# Antibody Fv variants against a Providencia DUF551 domain-containing protein

Target, the DUF551 domain-containing protein from Providencia: MSDISWIKTGDKLPEDGQWCVVDVDSVILDVACYDDNLHCWQGDSFSYKHGDVKYWLALPELPEGIE

Starting Fv, numbered sequentially along each chain: VH: EVQLVQSGAEVKKPGSSVKVSCKASGGSLKYYTVSWVRQAPGQGLEWMGVILPIFGLTNYAQKFQGRVTITADESTSTAYMELSSLRSEDTAVYYCARDLVYYPGQPYWGQGTLVTVSS VL: NFMLTQPHSVSESPGKTVTISCTRSSGDIGRTRVQWYQQRPGSAPTTVIYEGSKRPSGVPDRFSGSIDSSSNSASLTISGLKTEDEADYYCQSDGYSFLDRVFGGGTKLTVL

A model of the two together, with the target as the first chain:
């Protein structure tokens, strides 16, 4: 809990190509990118409407040399 | 190659707790999920729960909710699984497994830790 | 969550081909990462297939994985069967959430 810094979608959207952990309606956690053109969150299996994800966490790029 | 090295075998009495460690060598746990999976003698693999250490996010199988706690220490690249209120049916080999969250990659398994619960 | 169903056991002769199925009870198996693990007696599981069809370095190309959407199943196929392939095999996928894991019940492969 103390190490988690959830970002509100209403405050800020992720940049293009940014992978995120997304909190979908406080029911499901998924991994997705935000699509500015479609105004939605694109995961591997599911898309979510802009408003279905109120909170997200930025997943960092893996450091070079990590497999 | 990443290697997951687990703590040694333990013998426990009913009603006690056990904490098993899983250390990544040659790699990191921070950016991956780490699952704990157990296998009772002669039985299949049974998933217990998972942690995503970078955010401290956990999820536990319903069967173990309330008895299992999974944590990680990023400074030592070590994950922990603690199981409380042990019963004889908790006798099993306990495995950790690491896989990627958002990049392609195979899961890696620890060598297993035997926990024997007997009176 | 859903179940992943595997046959309890399969057997085949050396040199032949065996296929082990993993059927998902609900939802679309093709929308999830599917792994196959090999476990020899007394040993930890090792990954032989990940993400449906990918082979880790060091796994022989006679091991292959596939997804069949029409039967909602994944398959592990082992061709040129060898006696050292005798082991238990488990399929595994993510659940509905990415922090959820579902294991099949396992299949004992006997090489006669």
């Amino acid at each position: 809990m103390s190490d988690i810094s959830w970002i509100k979608t209403g405050d800020k959207l992720p940049e293009d190509g940014q992978w995120c952990v997304v909190d979908v309606d406080s029911v499901i956690l998924d991994v997705a990118c935000y699509d500015d053109n479609l105004h939605c969150w694109q995961g591997d299996s599911f898309s979510y409407k802009h408003g279905d994800v109120k909170y997200w966490l930025a997943l960092p790029e893996l450091p070079e040399g990590i497999e | 190659e990443v290697q997951l090295v687990q703590s040694g075998a333990e013998v426990k009495k009913p009603g006690s707790s056990v904490k098993v460690s899983c250390k990544a060598s040659g790699g990191s746990l921070k950016y991956y999920t780490v699952s704990w999976v157990r296998q009772a003698p002669g039985q299949g693999l049974e998933w217990m729960g998972v942690i995503l250490p970078i955010f401290g996010l956990t999820n536990y199988a319903q069967k173990f909710q309330g008895r299992v706690t999974i944590t990680a220490d990023e400074s030592t690249s070590t994950a922990y699984m603690e199981l409380s209120s042990l019963r004889s049916e908790d006798t099993a080999v306990y495995y950790c497994a690491r896989d990627l969250v958002y990049y392609p990659g195979q899961p890696y398994w620890g060598q297993g830790t035997l926990v024997t619960v007997s009176s | 969550n859903f179940m992943l169903t595997q046959p309890h056991s399969v057997s085949e002769s050396p040199g032949k081909t065996v296929t082990i199925s993993c059927t998902r009870s609900s939802g679309d198996i093709g929308r999830t990462r599917v792994q196959w693990y090999q476990q020899r007696p007394g040993s930890a599981p090792t990954t032989v297939i990940y993400e449906g069809s990918k082979r880790p370095s060091g796994v022989p190309d006679r091991f292959s994985g596939s997804i069949d959407s029409s039967s909602n199943s994944a398959s592990l196929t082992i061709s040129g069967l060898k006696t050292e392939d005798e082991a238990d095999y488990y399929c595994q996928s993510d659940g509905y959430s990415f922090l959820d894991r579902v294991f099949g019940g396992g299949t004992k492969l006997t090489v006669l």

Every structure and binding outcome here is a computer prediction, and none has been measured.

## Heavy-chain Y32→I and F55→H

Predicted binding is stronger than the starting design's with heavy-chain Y32→I and F55→H. F55 lies against target I4, V21, L57 and L59. Histidine keeps only the L57 contact, but its polar ring adds a hydrogen bond to the backbone of target A58. Y32 only grazes target I66 and E67, and isoleucine finds no stable partner. Neither mutation can be credited separately, and both enter the running best.

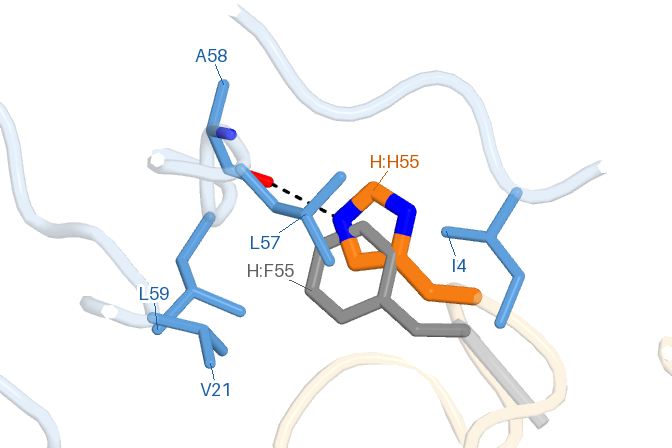
Heavy-chain F55→H, with the old side chain gray, the new one orange, and target I4, V21, L57, A58 and L59 blue. In every panel, a dashed line is a polar contact in that particular model; the discussion ignores those that don't recur across predictions.

## Heavy-chain I32→Y and Y102→R, light-chain T32→Y

Combining heavy-chain I32→Y and Y102→R with light-chain T32→Y is computed to be favorable. Arginine keeps tyrosine's contacts with target W19 and V31, gives up L59, P60 and L62, and forms a salt bridge with D44. Light-chain Y32 reaches target F46, where threonine has no steady contact, while the restored heavy-chain Y32 merely brushes target I66. The charge pair or the aromatic contact could account for the gain. This mutant becomes the running best.

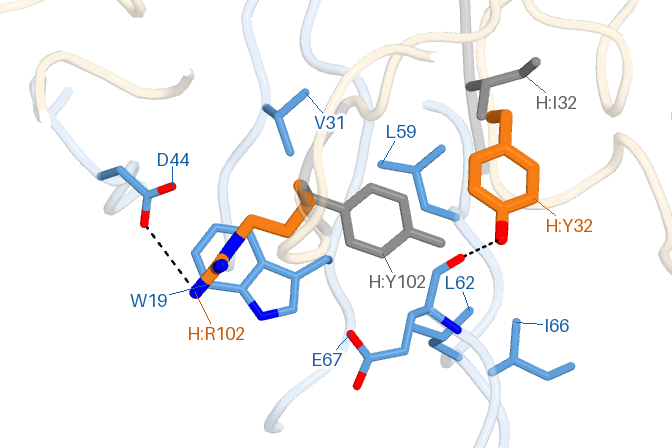
Heavy-chain Y102→R and I32→Y with target W19, V31, D44 and I66.

## Heavy-chain K30→D

Heavy-chain K30→D leaves predicted binding about the same. Either side chain only skims target P60, which may be why reversing the charge is tolerated. The salt bridge from heavy-chain R102 to target D44 also disappears, at no evident cost. The running best keeps lysine.

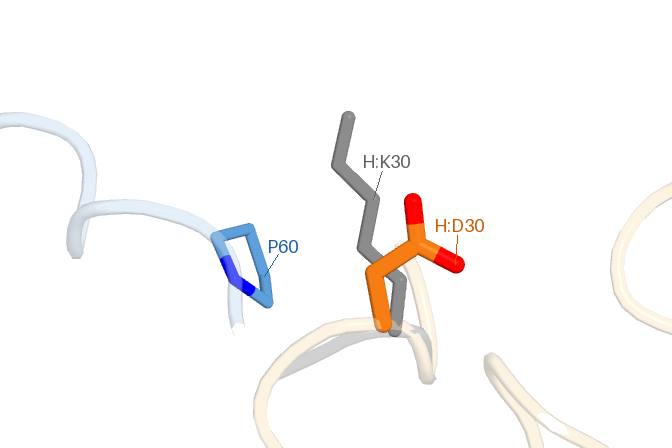
Heavy-chain K30→D beside target P60.

## Heavy-chain Y31→Q

With heavy-chain Y31→Q, predicted binding is much weaker. The tyrosine ring covers target P60, L62 and P63, whereas glutamine reaches only P63. The Fv shifts, and heavy-chain R102 loses its salt bridge. This proline-rich loop probably needs a broad, flat partner, which a flexible amide cannot supply.

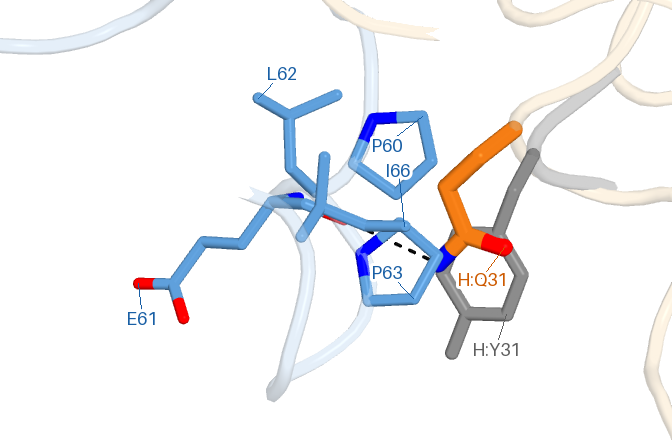
Heavy-chain Y31→Q with target P60, L62, P63 and I66.

## Light-chain R31→F, S97→R and L99→W

The light-chain mutant R31→F, S97→R and L99→W is computed to be strongly unfavorable. It cannot be placed reliably, so its contacts are unknown. In the running best, R31 hydrogen-bonds to target S45 and S97 to the backbone of target L29, which L99 hardly reaches. Lost hydrogen bonds or crowding by larger side chains could be responsible.

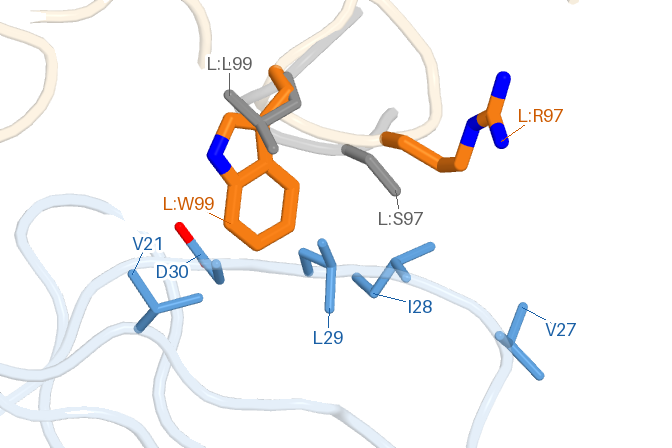
Light-chain S97→R and L99→W, overlaid on the earlier pose near target I28, L29 and D30.

## Heavy-chain Y103→P

Heavy-chain Y103→P strengthens predicted binding. Proline stays against target L62 but forfeits tyrosine's hydrogen bond to the P60 backbone. Elsewhere, heavy-chain L100 now meets target L62, and heavy-chain L57 meets target L29. Proline restricts the backbone and may hold CDR-H3 in a shape that fits better. It is carried into the running best.

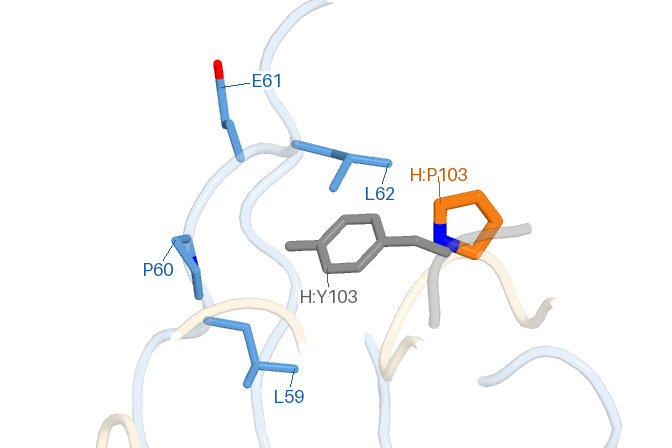
Heavy-chain Y103→P alongside target L59 through L62.

## Heavy-chain Y31→R and P104→A

Pairing heavy-chain Y31→R with P104→A makes predicted binding much weaker. Arginine retains target P60, L62 and P63, trades I66 for L59, and hydrogen-bonds to the P60 backbone. Alanine loses only a glancing contact with target D44. These contacts do not explain so large a drop, though a charge on a nonpolar patch or a looser CDR-H3 might.

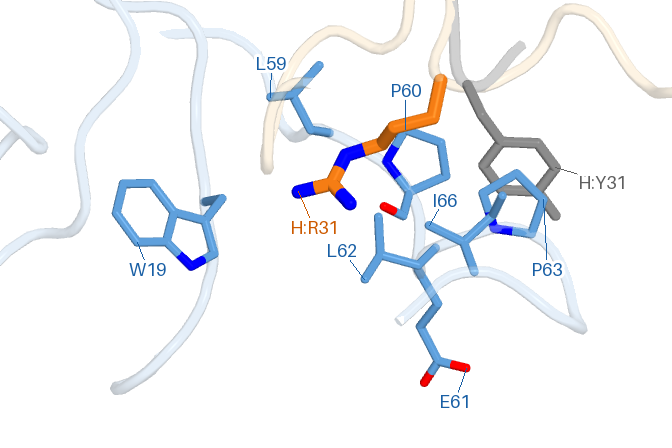
Heavy-chain Y31→R with target L59, P60, L62, P63 and I66.

## Heavy-chain H55→L and L57→F, light-chain Y32→S

Predicted binding is weaker for heavy-chain H55→L and L57→F together with light-chain Y32→S. Leucine cannot make histidine's hydrogen bond to target A58 and rests on P60 instead. Phenylalanine keeps target W6 but exchanges I4 and L29 for V21, and the short serine loses target F46. New contacts elsewhere, including a hydrogen bond from heavy-chain R98 to target E67, apparently do not compensate.

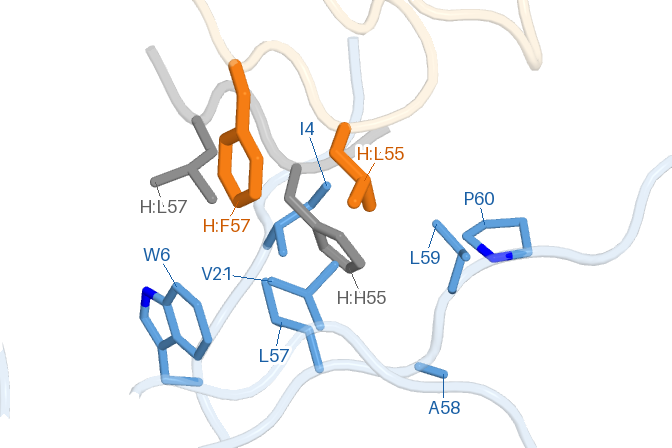
Heavy-chain L57→F and H55→L among target I4, W6, V21, A58 and P60.

## Heavy-chain R102→M, light-chain Y96→H and S97→F

Heavy-chain R102→M with light-chain Y96→H and S97→F is computed to be highly unfavorable. No trustworthy pose emerges. Methionine cannot form a salt bridge with target D44, and phenylalanine lacks the hydroxyl that serine offers the target L29 backbone, while Y96 has little contact to lose. Both mutants that enlarge light-chain S97 fare badly, although neither isolates it.

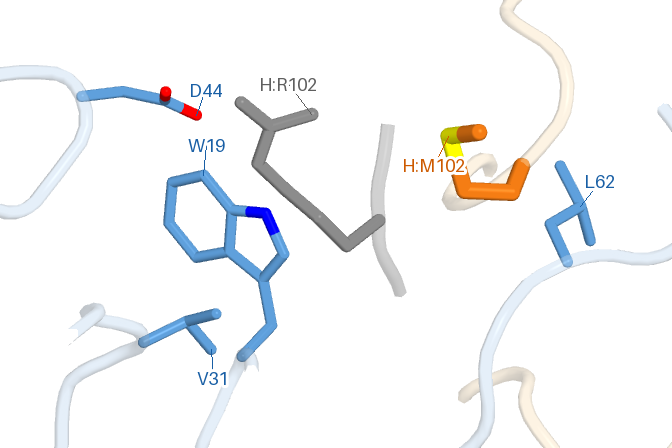
Heavy-chain R102→M, superposed on the earlier pose beside target W19, V31 and D44.

## Heavy-chain R102→I

On its own, heavy-chain R102→I weakens predicted binding. Isoleucine still leans on target W19 and adds L59, but offers D44 no polar partner. Heavy-chain P103 also loses target L62. Aliphatic packing alone seems insufficient at this position.

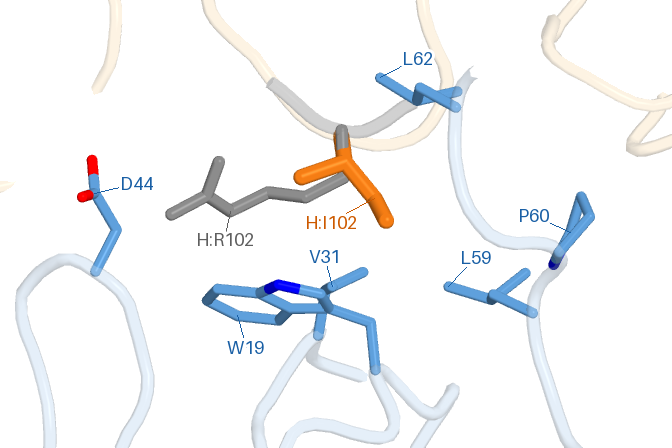
Heavy-chain R102→I with target W19, D44 and L59.

## Heavy-chain Y31→W and L57→Y

The heavy-chain pair Y31→W and L57→Y is computed to be unfavorable. Tryptophan keeps target P60, L62, P63 and I66 and adds a hydrogen bond to the E61 backbone, while tyrosine keeps target I4, W6 and L29. The contacts leave the loss unexplained; either larger ring may simply fit less comfortably.

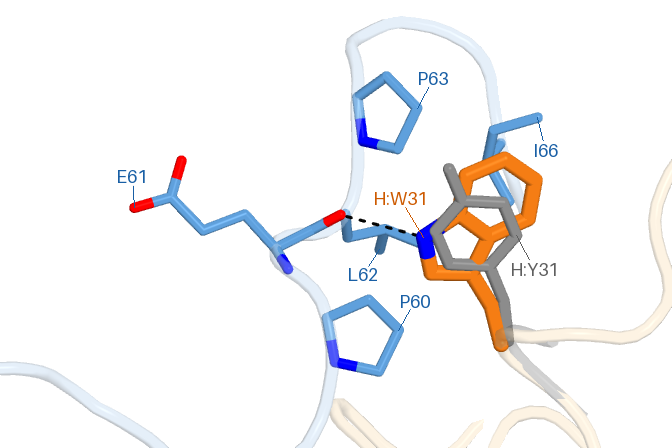
Heavy-chain Y31→W with target P60 through P63 and I66.

## Heavy-chain Y31→F and G56→S

Predicted binding is essentially unchanged by heavy-chain Y31→F and G56→S. Phenylalanine covers target P60, L62 and P63, though not I66, and serine, like glycine, scarcely reaches target I4. This suggests that tyrosine's ring matters more than its hydroxyl. Neither mutation is kept.

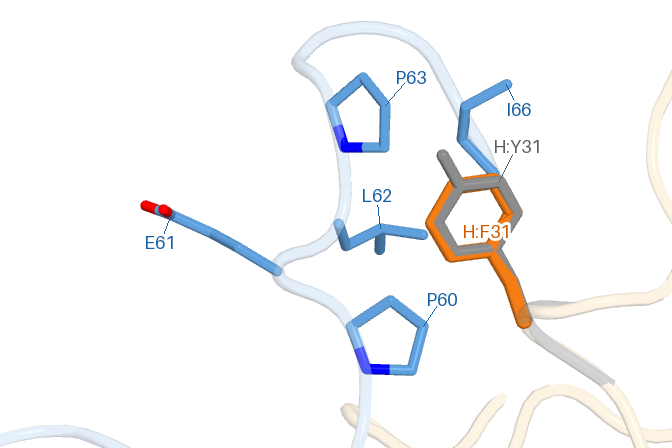
Heavy-chain Y31→F near target P60, L62, P63 and I66.

## Heavy-chain Y31→R and P103→A, light-chain R31→N

Much weaker binding is predicted for heavy-chain Y31→R and P103→A with light-chain R31→N. The pose is too uncertain to read. The mutations alter two partners of target L62 and one of S45 and F46, so the blame cannot be apportioned, but the result fits the other mutants lacking a ring at heavy-chain 31.

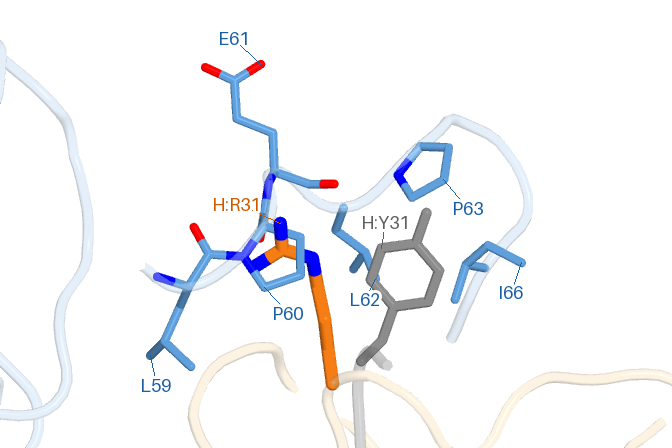
Heavy-chain Y31→R, placed on the earlier pose by target P60, L62, P63 and I66.

## Heavy-chain G56→Q

Heavy-chain G56→Q is computed to be neutral. Glutamine makes only the same marginal contact with target I4 as glycine, so this position appears to have room but little to grip. The running best stands.

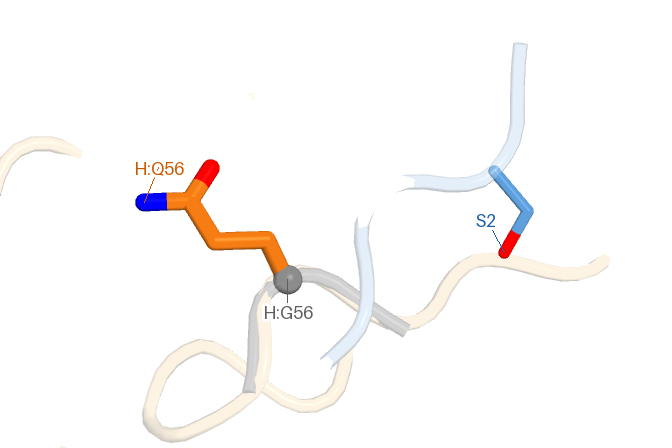
Heavy-chain G56→Q near target S2.

## Heavy-chain H55→F and R102→Y

Restoring two starting residues, heavy-chain H55→F and R102→Y, leaves predicted binding about level. Phenylalanine loses the hydrogen bond to target A58 but touches I4 as well as L57. Tyrosine lies against target W19 and V31 and hydrogen-bonds to D44, perhaps standing in for the salt bridge as isoleucine cannot. The running best is retained, although its histidine and arginine look replaceable as a pair.

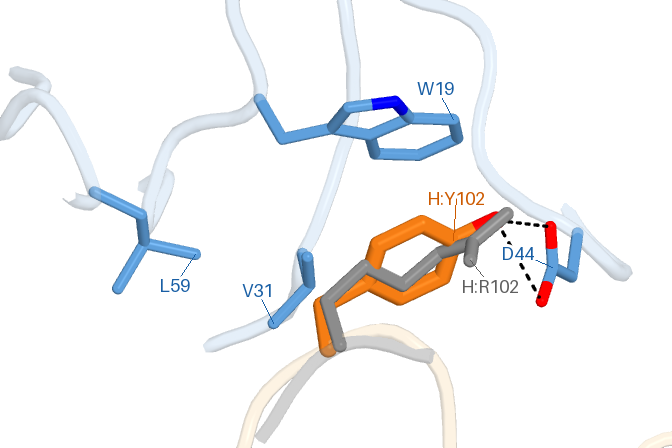
Heavy-chain R102→Y with target W19, V31, D44 and L59.

## Light-chain Y96→E and F98→L

Light-chain Y96→E and F98→L give far weaker predicted binding. Leucine preserves the backbone hydrogen bond with target L29 and the contacts with V21 and V31, but loses D30. Heavy-chain L57 and light-chain S97 also stop packing against target L29. Glutamate remains peripheral, though it brings negative charge toward an acidic target. Either repulsion or the missing phenyl ring could be at fault.

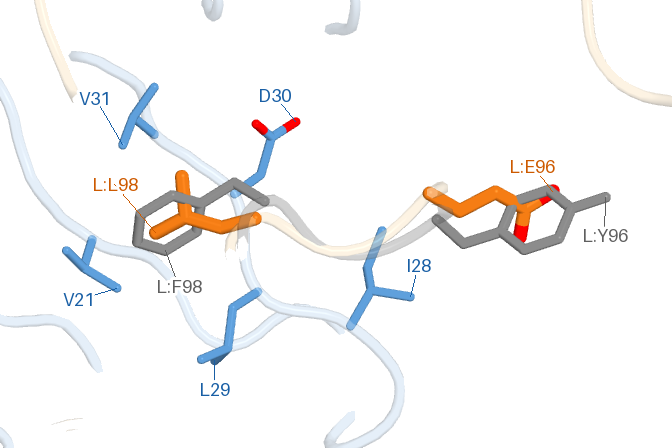
Light-chain F98→L and Y96→E with target V21 and I28 through V31.

## Heavy-chain L57→D

The single mutation heavy-chain L57→D is computed to be very unfavorable. Leucine nestles among target I4, W6 and L29, whereas the aspartate mutant has no dependable pose. The likely reason is the cost of burying a carboxylate among nonpolar side chains.

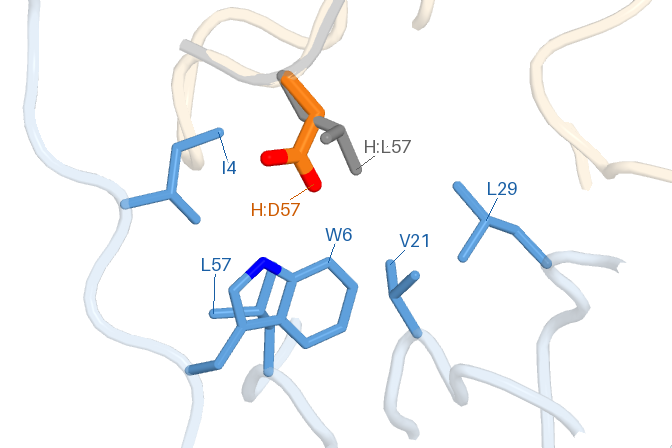
Heavy-chain L57→D, mapped onto the earlier pose among target I4, W6 and L29.

## Heavy-chain F55→H, Y102→R and Y103→P with light-chain T32→Y

The overall best carries these four mutations and is predicted to bind far more strongly than the start, with a confidently modelled interface. Its sequence is: VH: EVQLVQSGAEVKKPGSSVKVSCKASGGSLKYYTVSWVRQAPGQGLEWMGVILPIHGLTNYAQKFQGRVTITADESTSTAYMELSSLRSEDTAVYYCARDLVRPPGQPYWGQGTLVTVSS VL: NFMLTQPHSVSESPGKTVTISCTRSSGDIGRYRVQWYQQRPGSAPTTVIYEGSKRPSGVPDRFSGSIDSSSNSASLTISGLKTEDEADYYCQSDGYSFLDRVFGGGTKLTVL

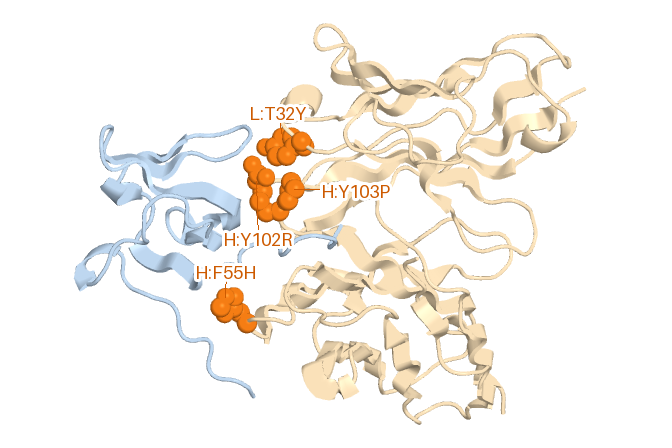
The whole final complex, with the target pale blue, the binder pale orange and the side chains that differ from the start as orange spheres.

The predictions favor nonpolar packing supported by hydrogen bonds to the target's backbone. On the heavy chain, that means tyrosine or phenylalanine at 31 over target P60, L62 and P63, leucine at 57 against target I4, W6 and L29, and proline at 103 beside target L62. Position 102 does best when it both covers target W19 and gives D44 a polar partner. Arginine there with histidine at 55 performs much like tyrosine with phenylalanine.

On the light chain, the favored residues are R31 and Y32 at target S45 and F46, and a small, hydrogen-bonding S97 and aromatic F98 along the strand around target L29, though that evidence comes from combined mutations. Heavy-chain 30 and 56 tolerate the substitutions tried. The predictions argue against flexible polar residues at heavy-chain 31, a negative charge at heavy-chain 57, a purely aliphatic side chain at heavy-chain 102 and, less certainly, bulk at light-chain 97.